An arginine sits in a loop at one end of the binding site on a flavin reductase family protein from Acetobacter tropicalis, a positive charge beside a largely hydrophobic stretch of β-strand. Here a 67-residue minibinder is mutated against that site. All structures and binding effects described are computed predictions, and none has been measured.

Target sequence: MTTLTSDAFRHAMSHFATGVAVVTARGEDGEQGATISALSSVSLDPLMLLICLNRKSSTCRAIEQSGRFGVSILRQSQGAVALHFAGPAKDKQFDDYCVRQEDGLFFVCDALVQIGVEVV

Starting binder: MLAIFVAPPELEPTAEVDDETGRFRLSLRDRNDPRKEFTEEGTGRDDEELVALMIEAAREIVEEYRS

Folding the sequences together gives this model.
């Protein structure tokens, strides 16, 4: 879960140029999530990304608190999910949209790609 | 703005942004070879410019790391 093969990542990045991603994290106030468009593939080998978030967002706080987050690259058919996580009601419906893993990370269900990240 | 430079475990990326000045610093170090450390800095006037400049800086760091 923490890394993708180079081929899978290249495929996901070709679709990302036309889509969006959702960042998810669990903090002291629970599960948080937000749709982002400021995600860039920096390199495929080694696999590297640059992600930018608004410091005022609850998702940013959760990442700072936990040091861990998930990235879900959405399919083109998942526009409603993107709107949900871009809007104000997103914090109340994670059970409807996400799958949770034993390590505490969680991701958008049926996303094109799901990437776990540990912040150092 | 919070910026996160994500890399595989053998690499140590950092990203820092000073929201008051618009200055940023990105770095990448190889955990197995501390002599391989690469840094790029810059200044953006707003979030949109900062993001663009940081993307360019990150790609320059990777090019240097791979060379």
């Amino acid at each position: 879960m923490t890394t993708l093969t180079s081929d899978a990542f290249r495929h996901a990045m070709s679709h990302f140029a036309t889509g969006v991603a959702v960042v998810t994290a669990r903090g002291e106030d629970g599960e948080q999530g937000a749709t982002i468009s400021a995600l860039s593939s920096v390199s495929l080998d080694p696999l590297m990304l640059l992600i930018c978030l608004n410091r005022k967002s609850s998702t940013c706080r959760a990442i700072e608190q936990s040091g861990r987050f998930g990235v879900s690259i959405l399919r083109q058919s998942q526009g409603a999910v993107a709107l949900h996580f871009a809007g104000p009601a997103k914090d109340k419906q994670f059970d409807d949209y996400c799958v949770r893993q034993e390590d505490g990370l969680f991701f958008v269900c049926d996303a094109l790609v799901q990437i776990g990240v540990e912040v150092v | 703005m919070l910026a996160i430079f994500v890399a595989p475990p053998e690499l140590e990326p950092t990203a820092e942004v000073d929201d008051e000045t618009g200055r940023f610093r990105l770095s990448l170090r190889d955990r197995n070879d501390p002599r391989k450390e690469f840094t790029e800095e810059g200044t953006g006037r707003d979030d949109e410019e900062l993001v663009a400049l940081m993307i360019e800086a990150a790609r320059e760091i990777v090019e240097e790391y791979r060379s």

The arginine is the target's Arg55. It forms a salt bridge with the binder's Asp19 and hydrogen bonds with the binder's backbone at Met1 and Val17. In the binder's first strand, Leu2, Ile4 and Val6 pair backbone to backbone with target Leu53, Ile51 and Leu49, while the binder's helix lies along target Ser40 to Ser43. Each variant is built on the best design so far, called the template.

With aspartate in place of Met1, isoleucine in place of Ala3 and serine in place of Arg59, the modelled complex seems more loosely bound. Ile3 gains packing against target Leu50 and Cys52, but the binder's hydrogen bonds and salt bridge to target Arg55 disappear. On the helix, the short serine also gives up hydrogen bonds to target Ser40 and Ser41. Those losses probably outweigh the new packing.

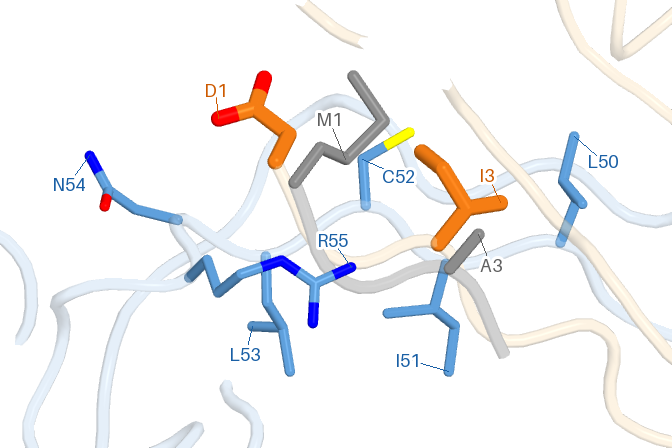
Aspartate in place of Met1 and isoleucine in place of Ala3, with old side chains gray, new ones orange and target Leu50 to Arg55 blue. In every panel, a dashed line is a polar contact in that particular model; the discussion ignores those that don't recur across predictions.

If serine in place of Ala3 and leucine in place of Ile4 are tested together, the variant is predicted to come out far behind the template. No reliable bound arrangement emerges. Both mutations lie in the pairing strand, where Ile4 had rested against target Ile63 and Phe69. Losing a β-branched, strand-favoring residue may matter, but there are no new contacts to judge by.

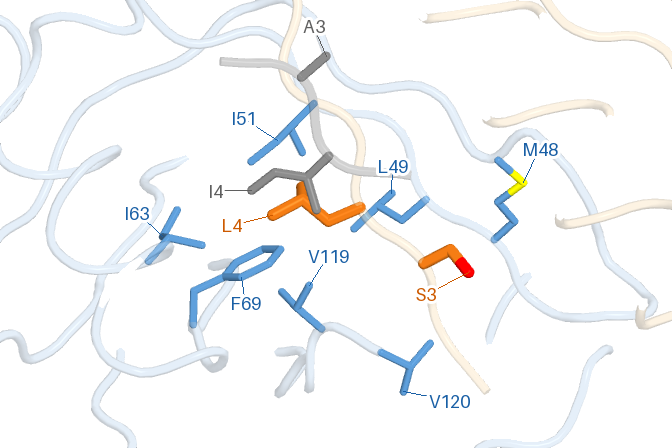
Leucine in place of Ile4 and serine in place of Ala3, with target Ile51, Ile63 and Phe69.

Swap in isoleucine in place of Ala7 and arginine in place of Ala58, and the design ends up a much weaker binder in the prediction. It cannot be placed on the target with confidence. Ala7, in a loop, had touched target Met48, and Ala58, in the helix, target Val42, so either spot may lack room for a large side chain.

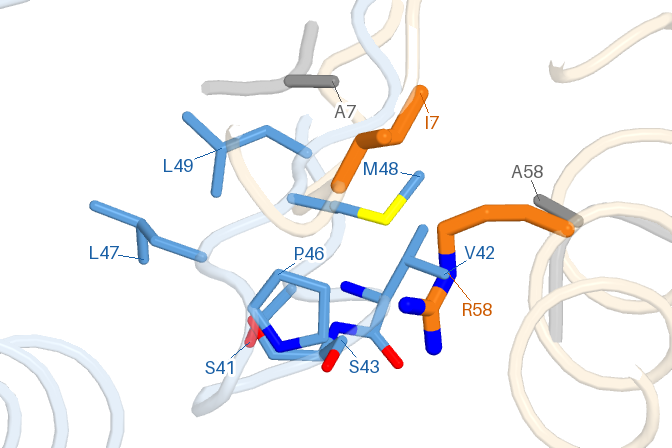
Isoleucine in place of Ala7 and arginine in place of Ala58, laid onto the template's pose near target Val42 and Met48.

In comparison to the template, the binder carrying valine in place of Ile55 shows essentially no change in predicted affinity. The smaller helix residue still leans on target Ser40, although binder Arg59 loses its hydrogen bond to that serine. Isoleucine's extra carbon seems to add little, and the template stays as it is.

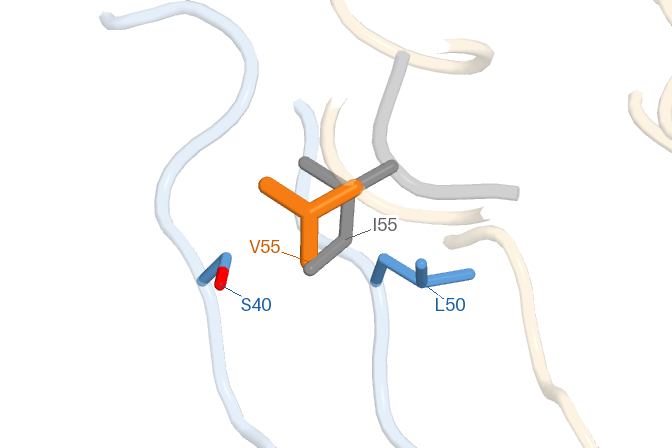
Valine in place of Ile55, beside target Ser40 and Leu50.

As for glutamine in place of Leu2 with tyrosine in place of Leu11, the design is expected to bind better. Gln2 keeps the strand pairing and the contact with target Cys60, and it also lies against target Arg55 and hydrogen bonds to it, a natural role for an amide. Tyr11, in the second strand, reaches target Met48 as well as Pro46. Elsewhere, binder Arg66 gains a hydrogen bond to target Ser43, while Val62 leaves target Met48. Either mutation could be responsible, and both enter the template.

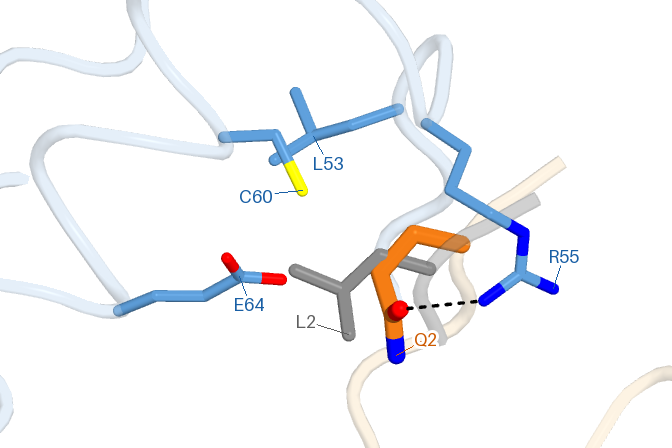
Glutamine in place of Leu2, among target Leu53, Arg55, Cys60 and Glu64.

The affinity prediction for isoleucine in place of Val6, asparagine in place of Asp33 and alanine in place of Glu63 is an improvement over the template. Val6 had contacted target Leu49 and Val117. Ile6 adds Ile51 and Phe69, and binder Ile4 now settles against Ile51 too. Fuller packing of this hydrophobic patch is a plausible cause, though the other mutations, which make no lasting target contact, remove negative charge and may contribute. All three are carried forward.

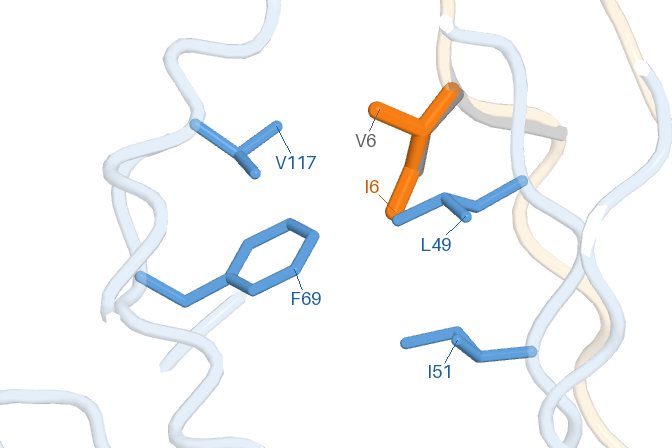
Isoleucine in place of Val6, with target Leu49, Ile51, Phe69 and Val117.

With valine in place of Met1, the computed complex seems less tightly bound. Valine preserves both the contact with target Cys52 and the backbone hydrogen bond to Arg55, so its own contacts do not explain the decline. Farther away, binder Phe5 parts from target Val42, and binder Arg59 from the backbone of target Ser41.

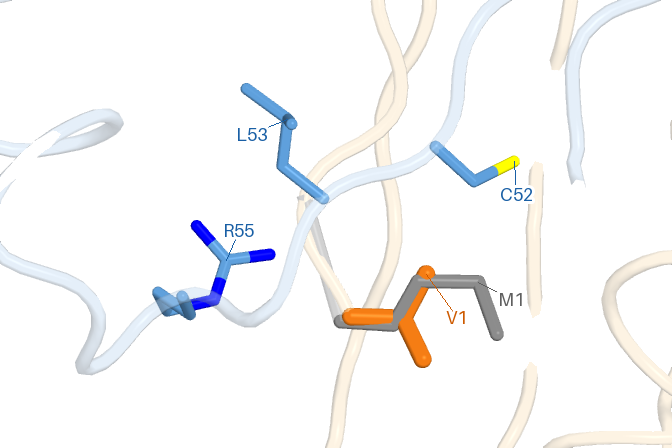
Valine in place of Met1, near target Cys52, Leu53 and Arg55.

A variant with phenylalanine in place of Gln2 and tyrosine in place of Val62 is expected to finish far behind the template. Phe2 lies against target Leu53 and Cys60, but its ring cannot replace glutamine's hydrogen bond to Arg55. Tyr62 reaches more of the target and hydrogen bonds to its Ser43, while binder Arg66 loses that same partner. The added bulk apparently fails to repay the polar contacts it costs.

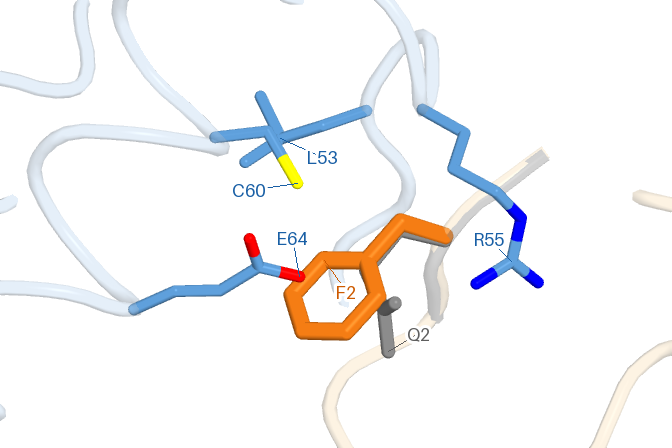
Phenylalanine in place of Gln2, with target Leu53, Arg55 and Cys60.

Put glycine in place of Ala58 and the design is predicted to bind much like the template. Without the methyl group, this helix position only grazes target Val42. Binder Phe5 and Val62 pick up target Met48, perhaps offsetting this and other lost contacts. The template keeps its alanine.

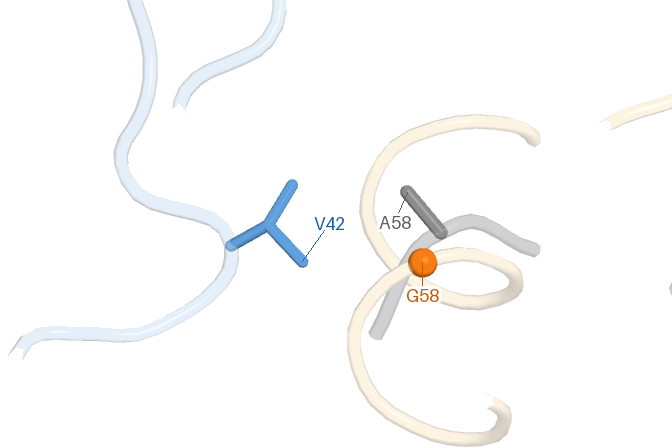
Glycine in place of Ala58, opposite target Val42.

Compared with the template, the binder carrying tyrosine in place of Val17 shows a loss of predicted affinity. This second-strand position had held target Arg55 through a backbone hydrogen bond, and now it hardly meets the arginine. The larger side chain may disturb the geometry that bond needs.

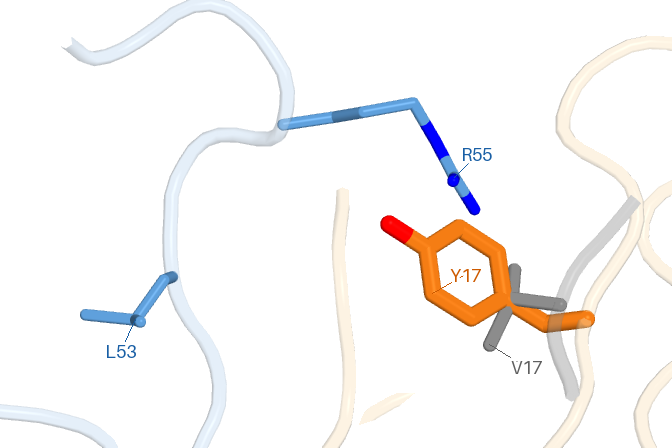
Tyrosine in place of Val17, near target Leu53 and Arg55.

As for leucine in place of both Ala3 and Phe5, together with isoleucine in place of Val17, the modelled design binds far worse. Both leucines find target Leu50, but position 5 loses its aromatic ring and its contact with target Val42. Ile17, like the tyrosine before it, loses the backbone bond to target Arg55. The blame cannot be assigned to any one mutation.

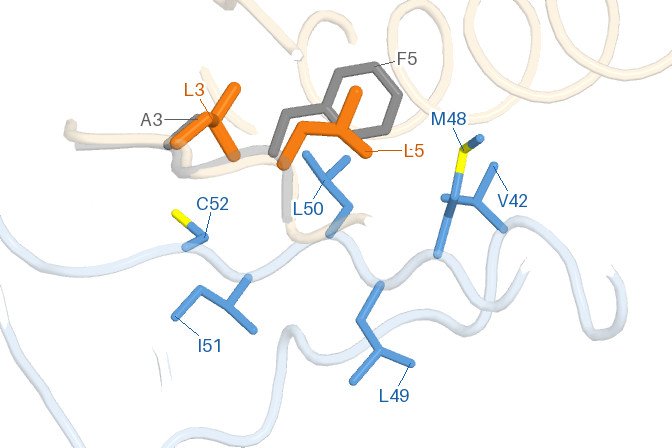
Leucine in place of Phe5 and of Ala3, with target Val42 and Met48 to Cys52.

For tryptophan in place of Leu28 and leucine in place of Met54, the affinity forecast is a decline. Trp28, in the third strand, contacts target Met48 as leucine did, and helix position 54 remains at the fringe of the interface. Binder Ala7 and Pro8 lose contact with target Met48 and Pro46 respectively, and Phe5 shifts from target Val42 to Met48, suggesting that the big ring crowds its neighbors.

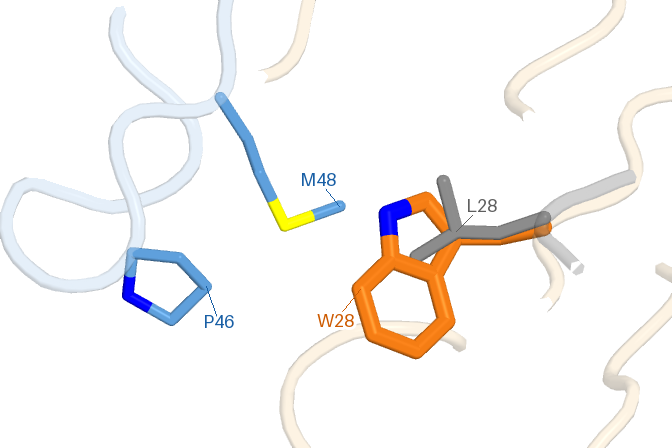
Tryptophan in place of Leu28, beside target Pro46 and Met48.

With valine in place of Ile4 and arginine in place of Val62, the predicted complex seems looser. Val4 keeps its backbone pairing and still meets target Phe69, but its shorter side chain no longer rests on Ile51. Arg62 reaches target Met48 as binder Ala7 and Pro8 lose it. Thinner strand packing or crowding by the arginine could account for the result.

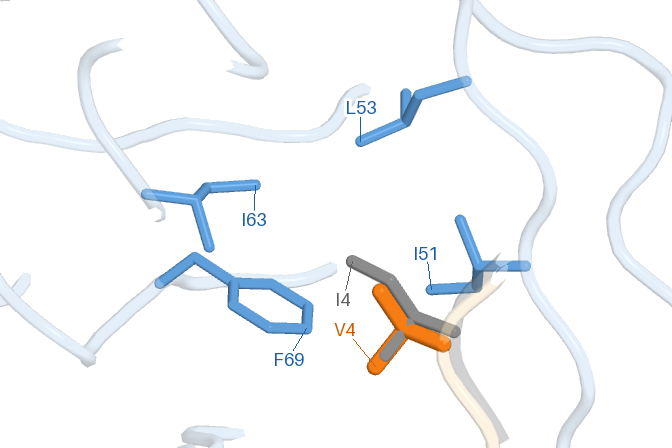
Valine in place of Ile4, among target Ile51, Leu53, Ile63 and Phe69.

If threonine in place of Ile55 is tested, it is expected to come out ahead of the template. Thr55 still sits against target Ser40 and now hydrogen bonds to it, as binder Arg59 gives up its own bond there. Valine, nearly the same shape, made little difference on an earlier template, which points to the hydroxyl as the useful feature opposite a serine. Thr55 joins the template.

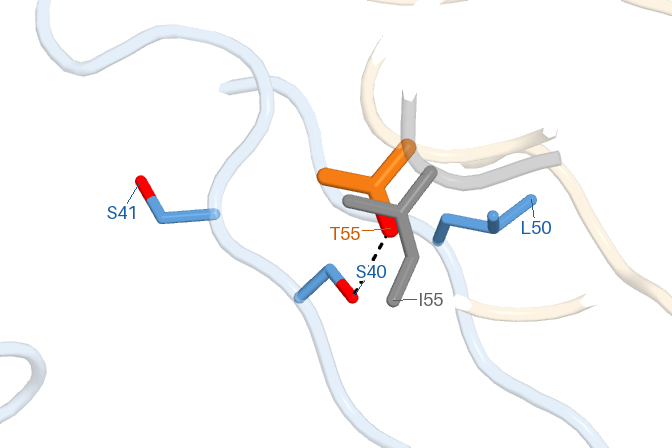
Threonine in place of Ile55, with target Ser40, Ser41 and Leu50.

Swap in leucine in place of Gln2 and the result is a weaker predicted binder. This return to the starting residue preserves the strand pairing and the contact with target Cys60, but drops the hydrogen bond and packing with Arg55. With no changes elsewhere, it supports the idea that glutamine earns its place by engaging the arginine.

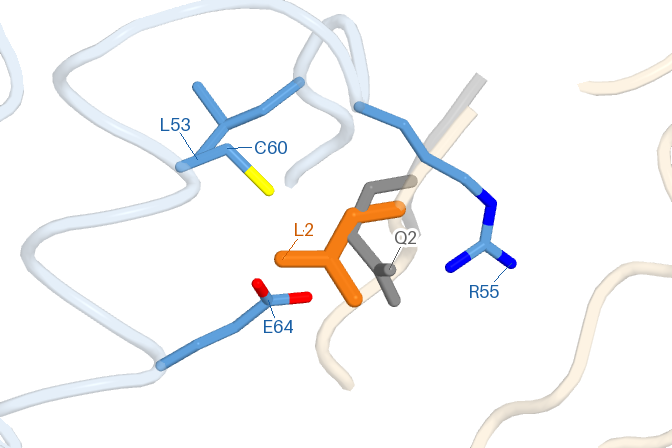
Leucine in place of Gln2, near target Leu53, Arg55 and Cys60.

Relative to the template, the binder carrying both leucine in place of Gln2 and proline in place of Ala7 shows a large loss of computed affinity. Leucine alone cost less, so proline appears to add harm. Position 7 loses target Met48, as does binder Phe5, and Ile4 no longer packs against target Ile51 or Ile63. A rigid proline just past the pairing strand may distort how that strand sits.

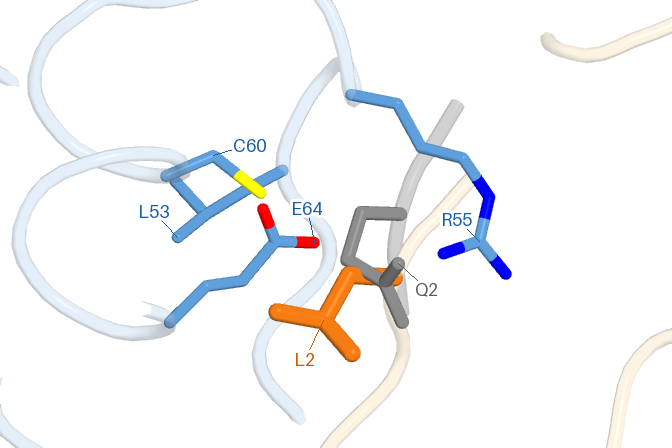
Leucine in place of Gln2, with target Leu53, Arg55, Cys60 and Glu64.

As for tryptophan in place of Met1, phenylalanine in place of Ile4 and methionine in place of Pro8, the design is predicted to bind far worse. The original residues had touched target Cys52, the patch around Phe69, and Pro46 and Met48, respectively. Larger replacements may not fit, but the modelled complex is too uncertain to show what happens.

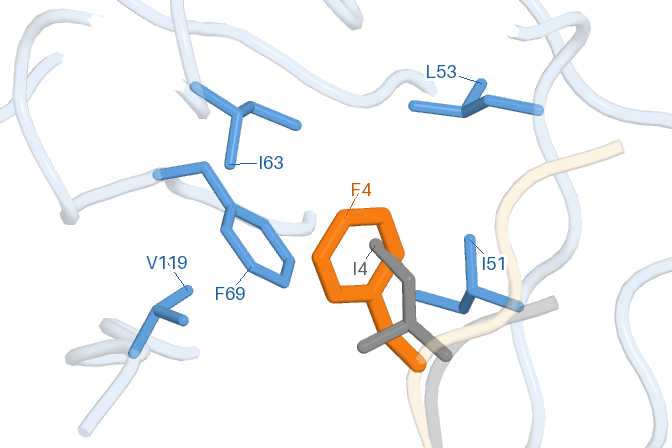
Phenylalanine in place of Ile4, with target Ile51, Ile63 and Phe69.

The best design overall is the variant that introduces Thr55, which also carries Gln2, Ile6, Tyr11, Asn33 and Ala63. It is predicted to bind far better than the starting binder, and its interface is modelled with confidence.

Final binder: MQAIFIAPPEYEPTAEVDDETGRFRLSLRDRNNPRKEFTEEGTGRDDEELVALMTEAAREIVAEYRS

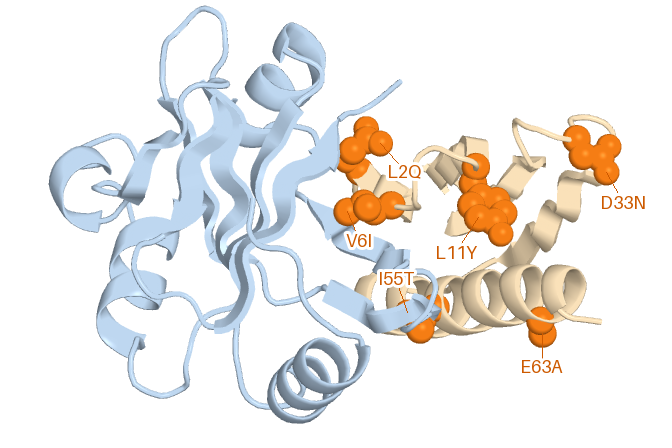
The whole final complex, with the target pale blue, the binder pale orange and side chains that differ from the start as orange spheres.

For this target, the predictions favor a binder strand that pairs with target Leu49, Ile51 and Leu53, with isoleucines at binder positions 4 and 6 covering the hydrophobic patch around target Phe69. They favor surrounding target Arg55 with polar partners: glutamine at position 2, aspartate at 19, and the backbones of Met1 and Val17. On the helix, they prefer threonine at 55 facing target Ser40, while Arg59 and Arg66 supply hydrogen bonds to target Ser41, Ser43 and Asp45. Binder Phe5, Ala7, Pro8, Tyr11 and Leu28 provide a largely nonpolar cover for target Met48.

The predictions disfavor hydrophobic residues at binder position 2, larger ones at 17 and proline at 7. Variants with extra bulk at 3, 28, 58 or 62 also fall behind, though always alongside other mutations. Touching more of the target seems to help only when the strand packing and the bonds to its Arg55 stay intact.